# Editing a nanobody against translation initiation factor IF-3

The target was translation initiation factor IF-3 from endosymbiont GvMRE of Glomus versiforme.

Target sequence: MAKLNNKKKPSSLYLINEQIPFVEVLLVGNSTGQENGIISKEKALKKAQEQRKDLVCFRLPDPSKETLAVCKIIDYQKYLYELKKKPKTQKNVLKKIELTYRIGEKDEKTKIEKIKKWLENNHQVKVSLKMVGREREHKDLVLEKCKNIIANLQLQSKEIKLQGKIKLQGKIYNFLLQKVSKNTNIYANNQPVS

Starting nanobody, numbered sequentially along the chain: QVQLQESGGGLVQAGSSLRLACAATGSISNIYAMGWYRQAPGKQRGMVAIIYSNGRTGYADSVKGRFTISRDNAKNTVYLQMNSLKPEDTATYYCHALKVRFIEGGFLSAIYWGQGTQVTVSS

The predicted pose of the binder on its target:
Amino acid sequence: MAKLNNKKKPSSLYLINEQIPFVEVLLVGNSTGQENGIISKEKALKKAQEQRKDLVCFRLPDPSKETLAVCKIIDYQKYLYELKKKPKTQKNVLKKIELTYRIGEKDEKTKIEKIKKWLENNHQVKVSLKMVGREREHKDLVLEKCKNIIANLQLQSKEIKLQGKIKLQGKIYNFLLQKVSKNTNIYANNQPVS
Amino acid sequence: QVQLQESGGGLVQAGSSLRLACAATGSISNIYAMGWYRQAPGKQRGMVAIIYSNGRTGYADSVKGRFTISRDNAKNTVYLQMNSLKPEDTATYYCHALKVRFIEGGFLSAIYWGQGTQVTVSS
């Protein structure tokens, strides 16, 4: 019987097994090296089934460069389990902090140090800069303060990245910061541009 | 949500041609690739052809030179032109679409399937 329809949204972190829609893949990852190479998806899936494992796609193809999807044969449930066991930095909690444009210098330093500590612990930080009174008439200056906060943080740690753009919502500029972690998926910096 | 609607299947003689169409509706932004699978009775579902968002294509060896996948972006429709049909091409043909959202550390994906359209090639 044909597989039932219509999954509506991403269902997993990776494409696995029958979900892999590519005709050929680059199979990698065995210590033998003899099993690395270009192979049809169907043959790769059969090999995974024979080993009672899963075919997992770790990198999407880049059609503009004629690269292939990169896949491995692994025990997917064991792999997910091992990811969940990673120490102390496995939770990326969203932390939120609010400042005003005219925040005092001492209070600003305190909040900046809190932001730094959260980023060092691999938390994502949403920074909200609230405009009060006539500050709403000088949005460009308030935006520049947001940019200066980001720039100063990045001078102290090059790994801090602004996620997306600084967004104005009502009276509040919001921006999202995250430190690029060594323990993130290896494809974060090599994602295909489509 | 992406909805996929196939059309164009039927019964034809060996050596004939058919053209399948797959219209995509719904939340169709960020479709990374679309393509066709087929499944014959008693066999595993197999890849036929894929077309990426930049227009590049790929084909299974069994159909190279006979089948052509193409896309009409104005209609959000992918076509499979099937020439020189053989009895071995008899199968239910399924359209699929792959949506991708890139995230830190990787990507999230969803694959959507059509209901299938029957192609039968008589000798």

All structures were computed, and each outcome reflects a predicted interface score rather than a measurement.

## 1. Ile50Phe + Leu98Phe

Two aliphatic binder residues became aromatic. Ile50 in CDR2 had rested on target Pro21 and Phe22, and Leu98 in CDR3 on target Leu15 and Phe22. The pair was predicted to impair binding, so the starting design remained the parent sequence. The variant could not be placed reliably on the target. The rings may have been too bulky for the space around target Phe22.

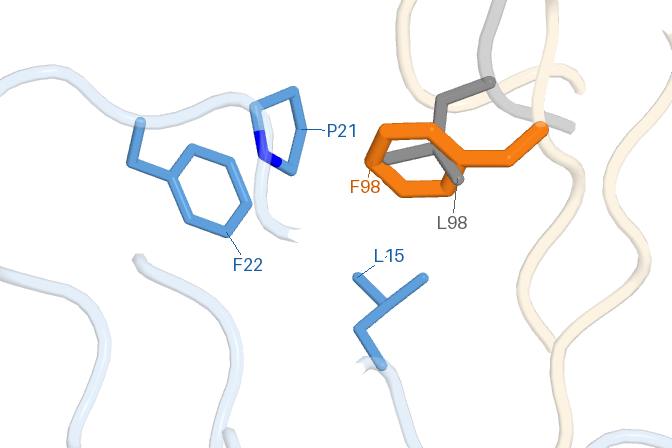
Binder Leu98Phe beside target Leu15, Pro21 and Phe22, with the old side chain gray, the new one orange and target residues blue. In every panel, a dashed line is a polar contact in that particular model; the description keeps to bonds found in a majority of the models.

## 2. Tyr59His + Leu98Met + Phe107Ile

Binder Tyr59 in CDR2 had only grazed target Val23. In CDR3, Leu98 had contacted target Leu15 and Phe22, and Phe107 had met target Leu60. This variant was a poorer predicted binder and was discarded. Its binding arrangement was uncertain, but reshaping two hydrophobic contacts plausibly cost more than altering the marginal one.

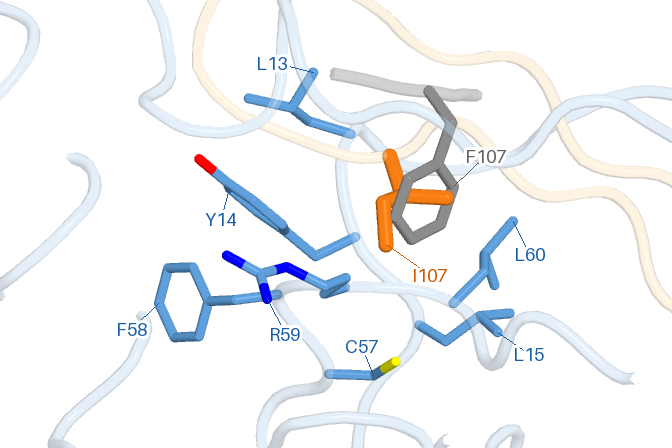
Binder Phe107Ile, overlaid on the parent pose, near target Tyr14, Leu15 and Cys57 to Leu60.

## 3. Tyr32Phe + Tyr52Ser

Binder Tyr32 in CDR1 had lain against target Phe22, Leu60 and Pro61 and hydrogen-bonded to the Pro61 backbone. Tyr52 in CDR2 had covered target Phe22, Pro61 and Pro63. The edits were predicted to be about neutral and were not carried forward.

Phe32 still met target Phe22 and Pro61 but lacked the hydrogen-bonding hydroxyl, and Ser52 made no consistent contact. As the binder shifted, its framework Tyr37 lost contact with target Pro21 and a bond to the Ile20 backbone, its Ile50 left target Phe22, and its Asp61 approached the like charge of target Glu42. These losses do not explain why the score held.

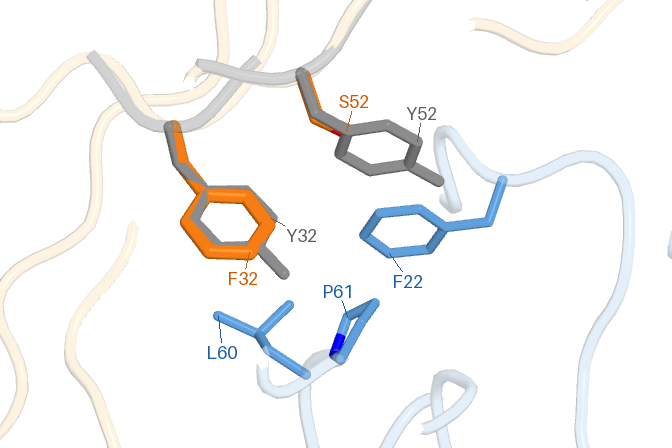
Binder Tyr32Phe + Tyr52Ser near target Phe22, Leu60 and Pro61, with the old binder overlaid on the new pose.

## 4. Ile103Leu + Phe107Ile

Both edits lay in CDR3, where Ile103 had brushed target Gln191 and Phe107 had leaned on target Leu60. The variant was inferior by the score, and the parent sequence stood. No dependable model of the new contacts emerged. A branched isoleucine may have been a poor substitute for the flat ring, although the edit at 103 could also have contributed.

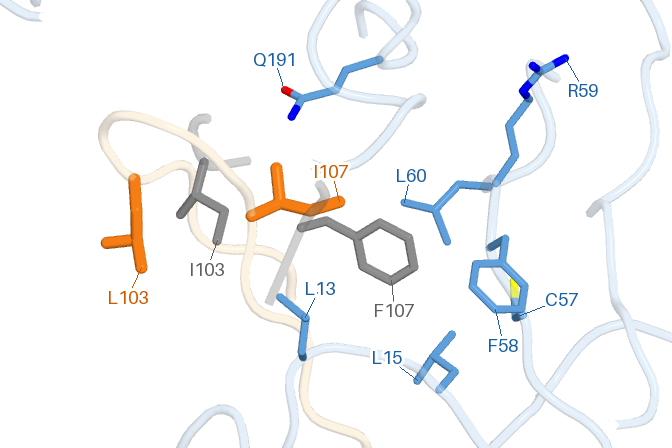
Binder Ile103Leu + Phe107Ile, overlaid on the parent pose, with target Leu15, Cys57 to Leu60 and Gln191.

## 5. Arg56Val + Phe102Tyr

Arg56 in CDR2 had hydrogen-bonded to the backbone of target Pro63 and lain against Glu66. Phe102 in CDR3 had contacted target Leu60. Together the edits were predicted to improve binding, and the variant became the parent sequence.

In a shifted pose, Val56 sat against target Pro63, while Tyr102 kept the contact with Leu60. A compact nonpolar side chain suits a proline ring and loses less freedom on binding than arginine does, which may have offset the lost hydrogen bond. The gain could not be assigned to either edit alone.

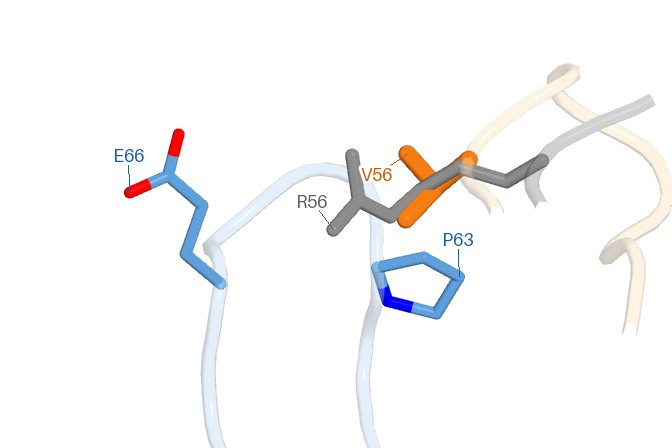
Binder Arg56Val beside target Pro63 and Glu66.

## 6. Leu98Trp + Phe107Tyr

In the new parent sequence, binder Leu98 touched target Leu15 and Phe22, and binder Phe107 lay among target Tyr14, Leu15, Cys57, Arg59 and Leu60. Enlarging both CDR3 residues was expected to hurt greatly, and neither edit was kept. The prediction gave no trustworthy pose. Tryptophan may have crowded its site, and the tyrosine hydroxyl may have been buried without a partner.

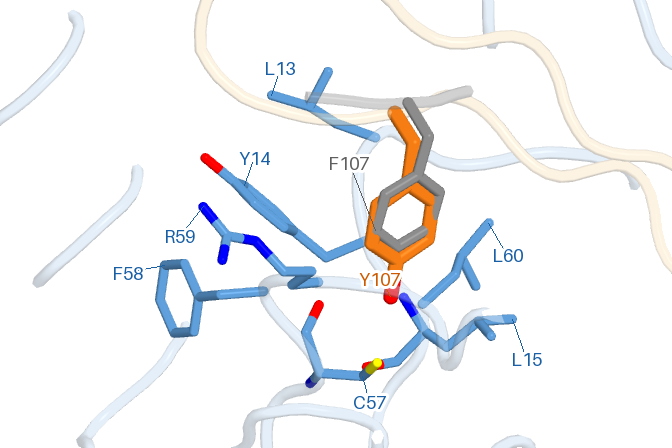
Binder Phe107Tyr, overlaid on the parent pose, among target Leu13 to Leu15 and Cys57 to Leu60.

## 7. Tyr59Trp + Phe107Gln

This variant enlarged binder Tyr59, which had skimmed target Val23, and put an amide in place of the Phe107 ring that had lain by target Tyr14, Leu15 and Leu60. It was a far poorer predicted binder and was dropped. Its contacts could not be established, but polar glutamine probably matched that largely hydrophobic site badly.

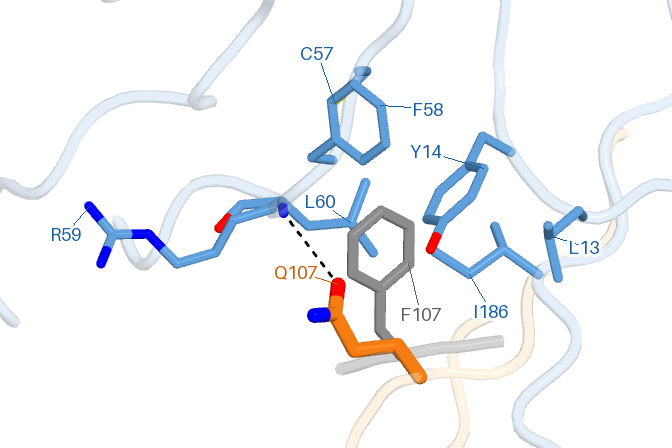
Binder Phe107Gln near target Leu13, Tyr14 and Cys57 to Leu60.

## 8. Val100Ile + Arg101Val + Ile111Thr

Of these CDR3 residues, Val100 had touched target Leu60, Arg101 had lacked a stable partner, and Ile111 had rested on target Leu15 and Gln19. The combination was predicted to be beneficial, and all three edits entered the parent sequence.

Ile100 stayed on target Leu60, Val101 lightly met target Ile150, Gln154 and Leu162, and Thr111 kept only glancing contact with Leu15 and Gln19. The pose moved, taking binder Leu98 off target Phe22. Target Tyr14 gained hydrogen bonds with the backbones of binder Gly105 and Phe107 and with the Ser109 side chain. The benefit may therefore have come from reseating the loop as a whole.

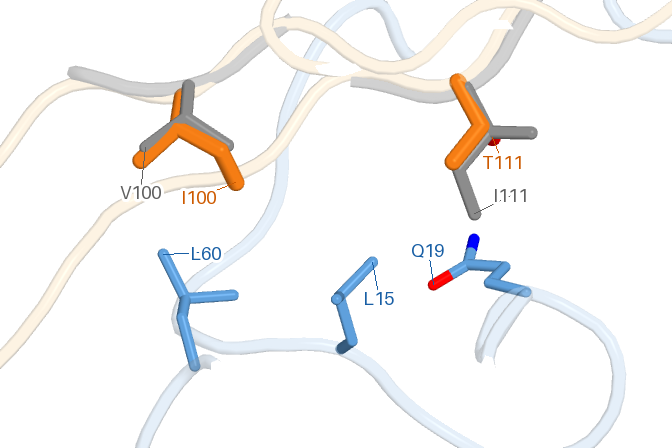
Binder Val100Ile + Ile111Thr near target Leu15, Gln19 and Leu60, with the old binder overlaid on the new pose.

## 9. Asn30Gln + Ser109Thr

Asn30 in CDR1 had contacted target Ala151. Ser109 in CDR3 had hydrogen-bonded to target Ser12 and the Tyr14 backbone while touching Leu15. Although each edit added only one carbon, the pair was predicted to impair binding severely and was set aside. The binder's position was unresolved. Threonine retains a hydroxyl, so any harm at 109 probably arose from its methyl group crowding closely paired chains.

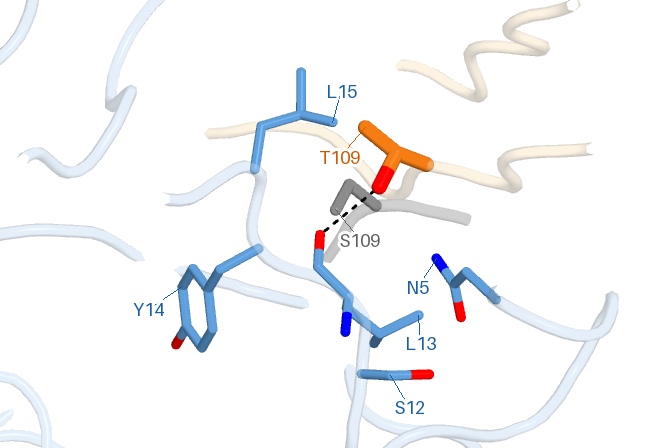
Binder Ser109Thr beside target Ser12 to Leu15.

## 10. Asn30His + Tyr52Met + Glu104Lys

Each CDR received an edit. Binder Asn30 had met target Ala151, Tyr52 had covered target Phe22, Pro61 and Pro63, and Glu104 had hydrogen-bonded to target Gln163. By the score the variant was far inferior, leaving the parent sequence unchanged. Without a credible pose, the cause remained open. Charge reversal against a lysine-rich target was one candidate, particularly as the Tyr52 ring had been removed without evident cost in variant 3.

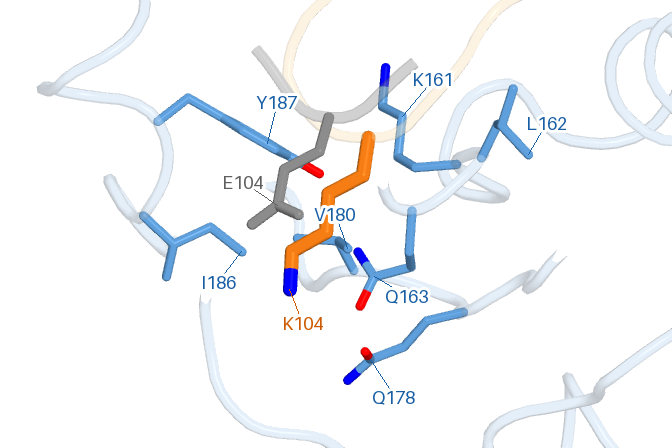
Binder Glu104Lys, overlaid on the parent pose, near target Lys161, Leu162 and Gln163.

## 11. Gly105Tyr + Ser109Leu

Two small CDR3 residues became large ones. The Gly105 backbone had bonded to target Tyr14, and Ser109 to target Ser12 and Tyr14. The edits were predicted to be strongly deleterious and were not retained. No reliable complex was obtained. Leucine cannot supply serine's hydroxyl bonds, and replacing glycine may have disfavored the bend of the loop.

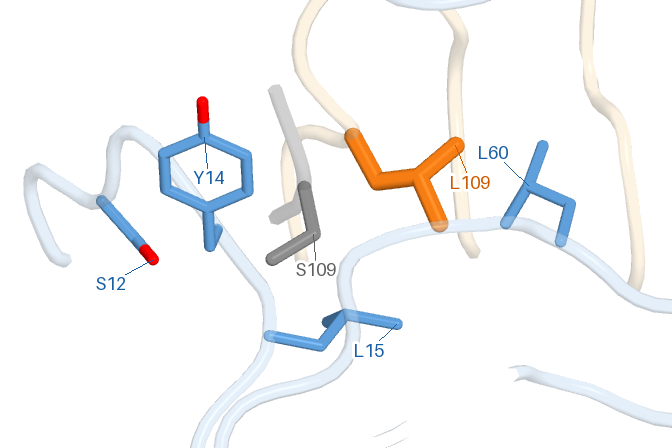
Binder Ser109Leu near target Ser12, Tyr14, Leu15 and Leu60.

## 12. Glu104Arg + Phe107Arg

Binder Glu104 had bonded to target Gln163. Binder Phe107 had shared a backbone hydrogen bond with target Tyr14 and nestled among Tyr14, Leu15 and Cys57 to Leu60. Arginine at both CDR3 positions made a much poorer predicted binder, which was discarded. The modelled placement was doubtful. Burying a charge in the phenylalanine site would probably be costly, and the basic target may have repelled the more positive loop.

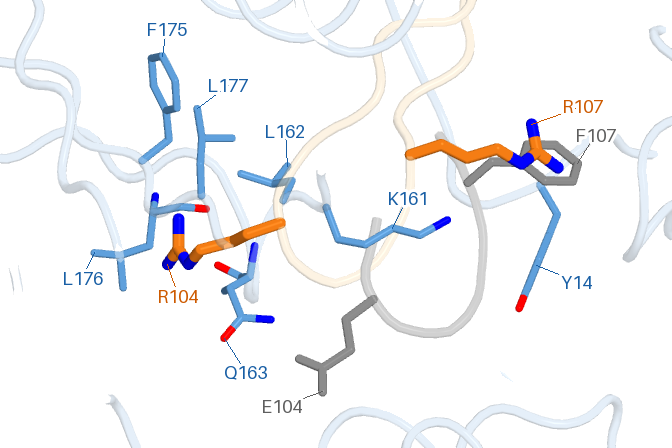
Binder Glu104Arg + Phe107Arg, overlaid on the parent pose, with target Tyr14, Lys161 to Gln163 and Phe175 to Leu177.

## 13. Ser109Lys + Thr111Arg

In CDR3, Ser109 had bonded to target Ser12 and Tyr14, whereas Thr111 had scarcely reached target Leu15 and Gln19. These edits were expected to hurt substantially, so the parent sequence was retained. The new contacts were too uncertain to interpret. Lysine was probably too long to reproduce serine's close hydrogen bonds, and neither charged residue was an obvious match for target Leu15.

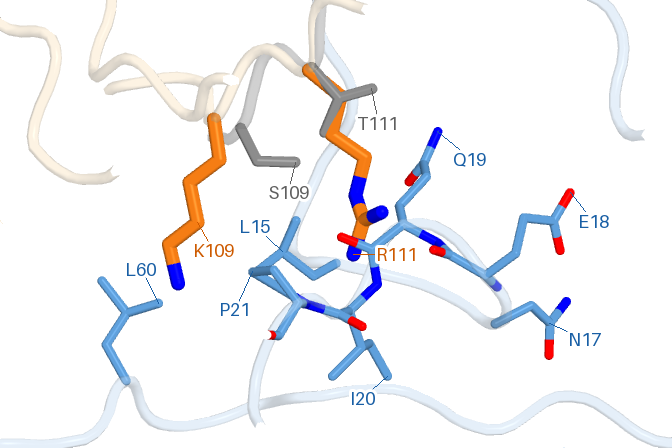
Binder Ser109Lys + Thr111Arg, overlaid on the parent pose, near target Leu15 and Asn17 to Pro21.

## 14. Ala110Ser + Thr111Ile

These CDR3 neighbors had made only faint contacts, Ala110 with target Ser11 and Thr111 with target Leu15 and Gln19. The variant, which restored the original residue at 111, was superior by the score and became the parent sequence.

Ser110 still only brushed target Ser11, but Ile111 settled against Leu15 and Gln19, and binder Asn30 gained contact with target Leu155. Recovered hydrophobic packing was a likely reason, although the edits were not separated. If so, variant 8 may have improved despite its threonine.

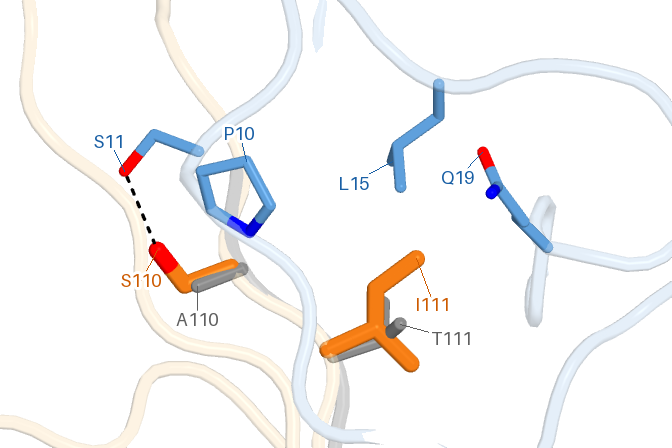
Binder Ala110Ser + Thr111Ile beside target Pro10, Ser11, Leu15 and Gln19.

## 15. Tyr32Asn + Phe107Tyr

Tyr32 in CDR1 had rested on target Phe22 and Leu60 and bonded to the Pro61 backbone. Phe107 in CDR3 had occupied the site lined by target Tyr14, Leu15 and Cys57 to Leu60. The pair was predicted to impair binding greatly and was not adopted. No convincing pose was found. Asparagine removed the ring that variant 3 had preserved at 32, and a hydroxyl at 107 may again have been hard to accommodate.

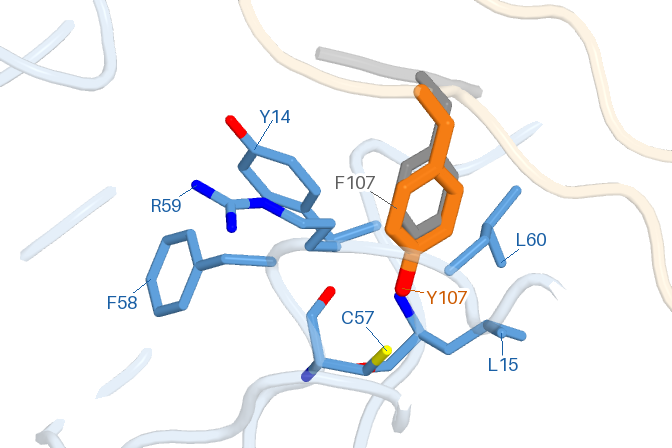
Binder Phe107Tyr, overlaid on the parent pose, among target Tyr14, Leu15 and Cys57 to Leu60.

## What the predictions favored

The best design was variant 14, which differed from the start by Arg56Val + Val100Ile + Arg101Val + Phe102Tyr + Ala110Ser. It was a far better predicted binder than the starting nanobody, with an interface modelled at moderate confidence.

Final sequence: QVQLQESGGGLVQAGSSLRLACAATGSISNIYAMGWYRQAPGKQRGMVAIIYSNGVTGYADSVKGRFTISRDNAKNTVYLQMNSLKPEDTATYYCHALKIVYIEGGFLSSIYWGQGTQVTVSS

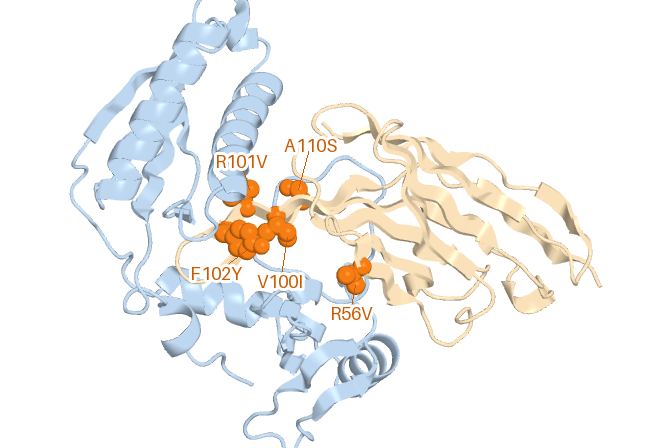
The final complex, with the target pale blue, the binder pale orange and side chains that differ from the start as orange spheres.

CDR3 carried much of the modelled interface. The predictions favored phenylalanine at binder position 107, set between target Tyr14, Leu15 and Cys57 to Leu60, with small Gly105 and Ser109 hydrogen-bonding nearby. They also favored aliphatic binder residues around this site: Leu98 and Ile111 on target Leu15, Ile100 on target Leu60, and Val101 on target Ile150. The backbones of binder Tyr102 and Glu104 paired with that of target Leu162.

A second patch, formed by target Pro21, Phe22, Pro61 and Pro63, took aromatic or nonpolar partners in binder Tyr32, Ile50, Tyr52 and Val56, supported by the unedited Tyr37, Met47 and His96. This patch allowed some latitude, since Phe32 with Ser52 was about neutral.

Every variant combined edits, so preferences at single positions remain inferences. Within that limit, the predictions favored keeping Phe107, Ser109 and Leu98, as every variant that replaced one of them fared worse, even with a similar residue. They also favored avoiding bulk at the small CDR3 positions 105 and 109 and avoiding added positive charge in that loop.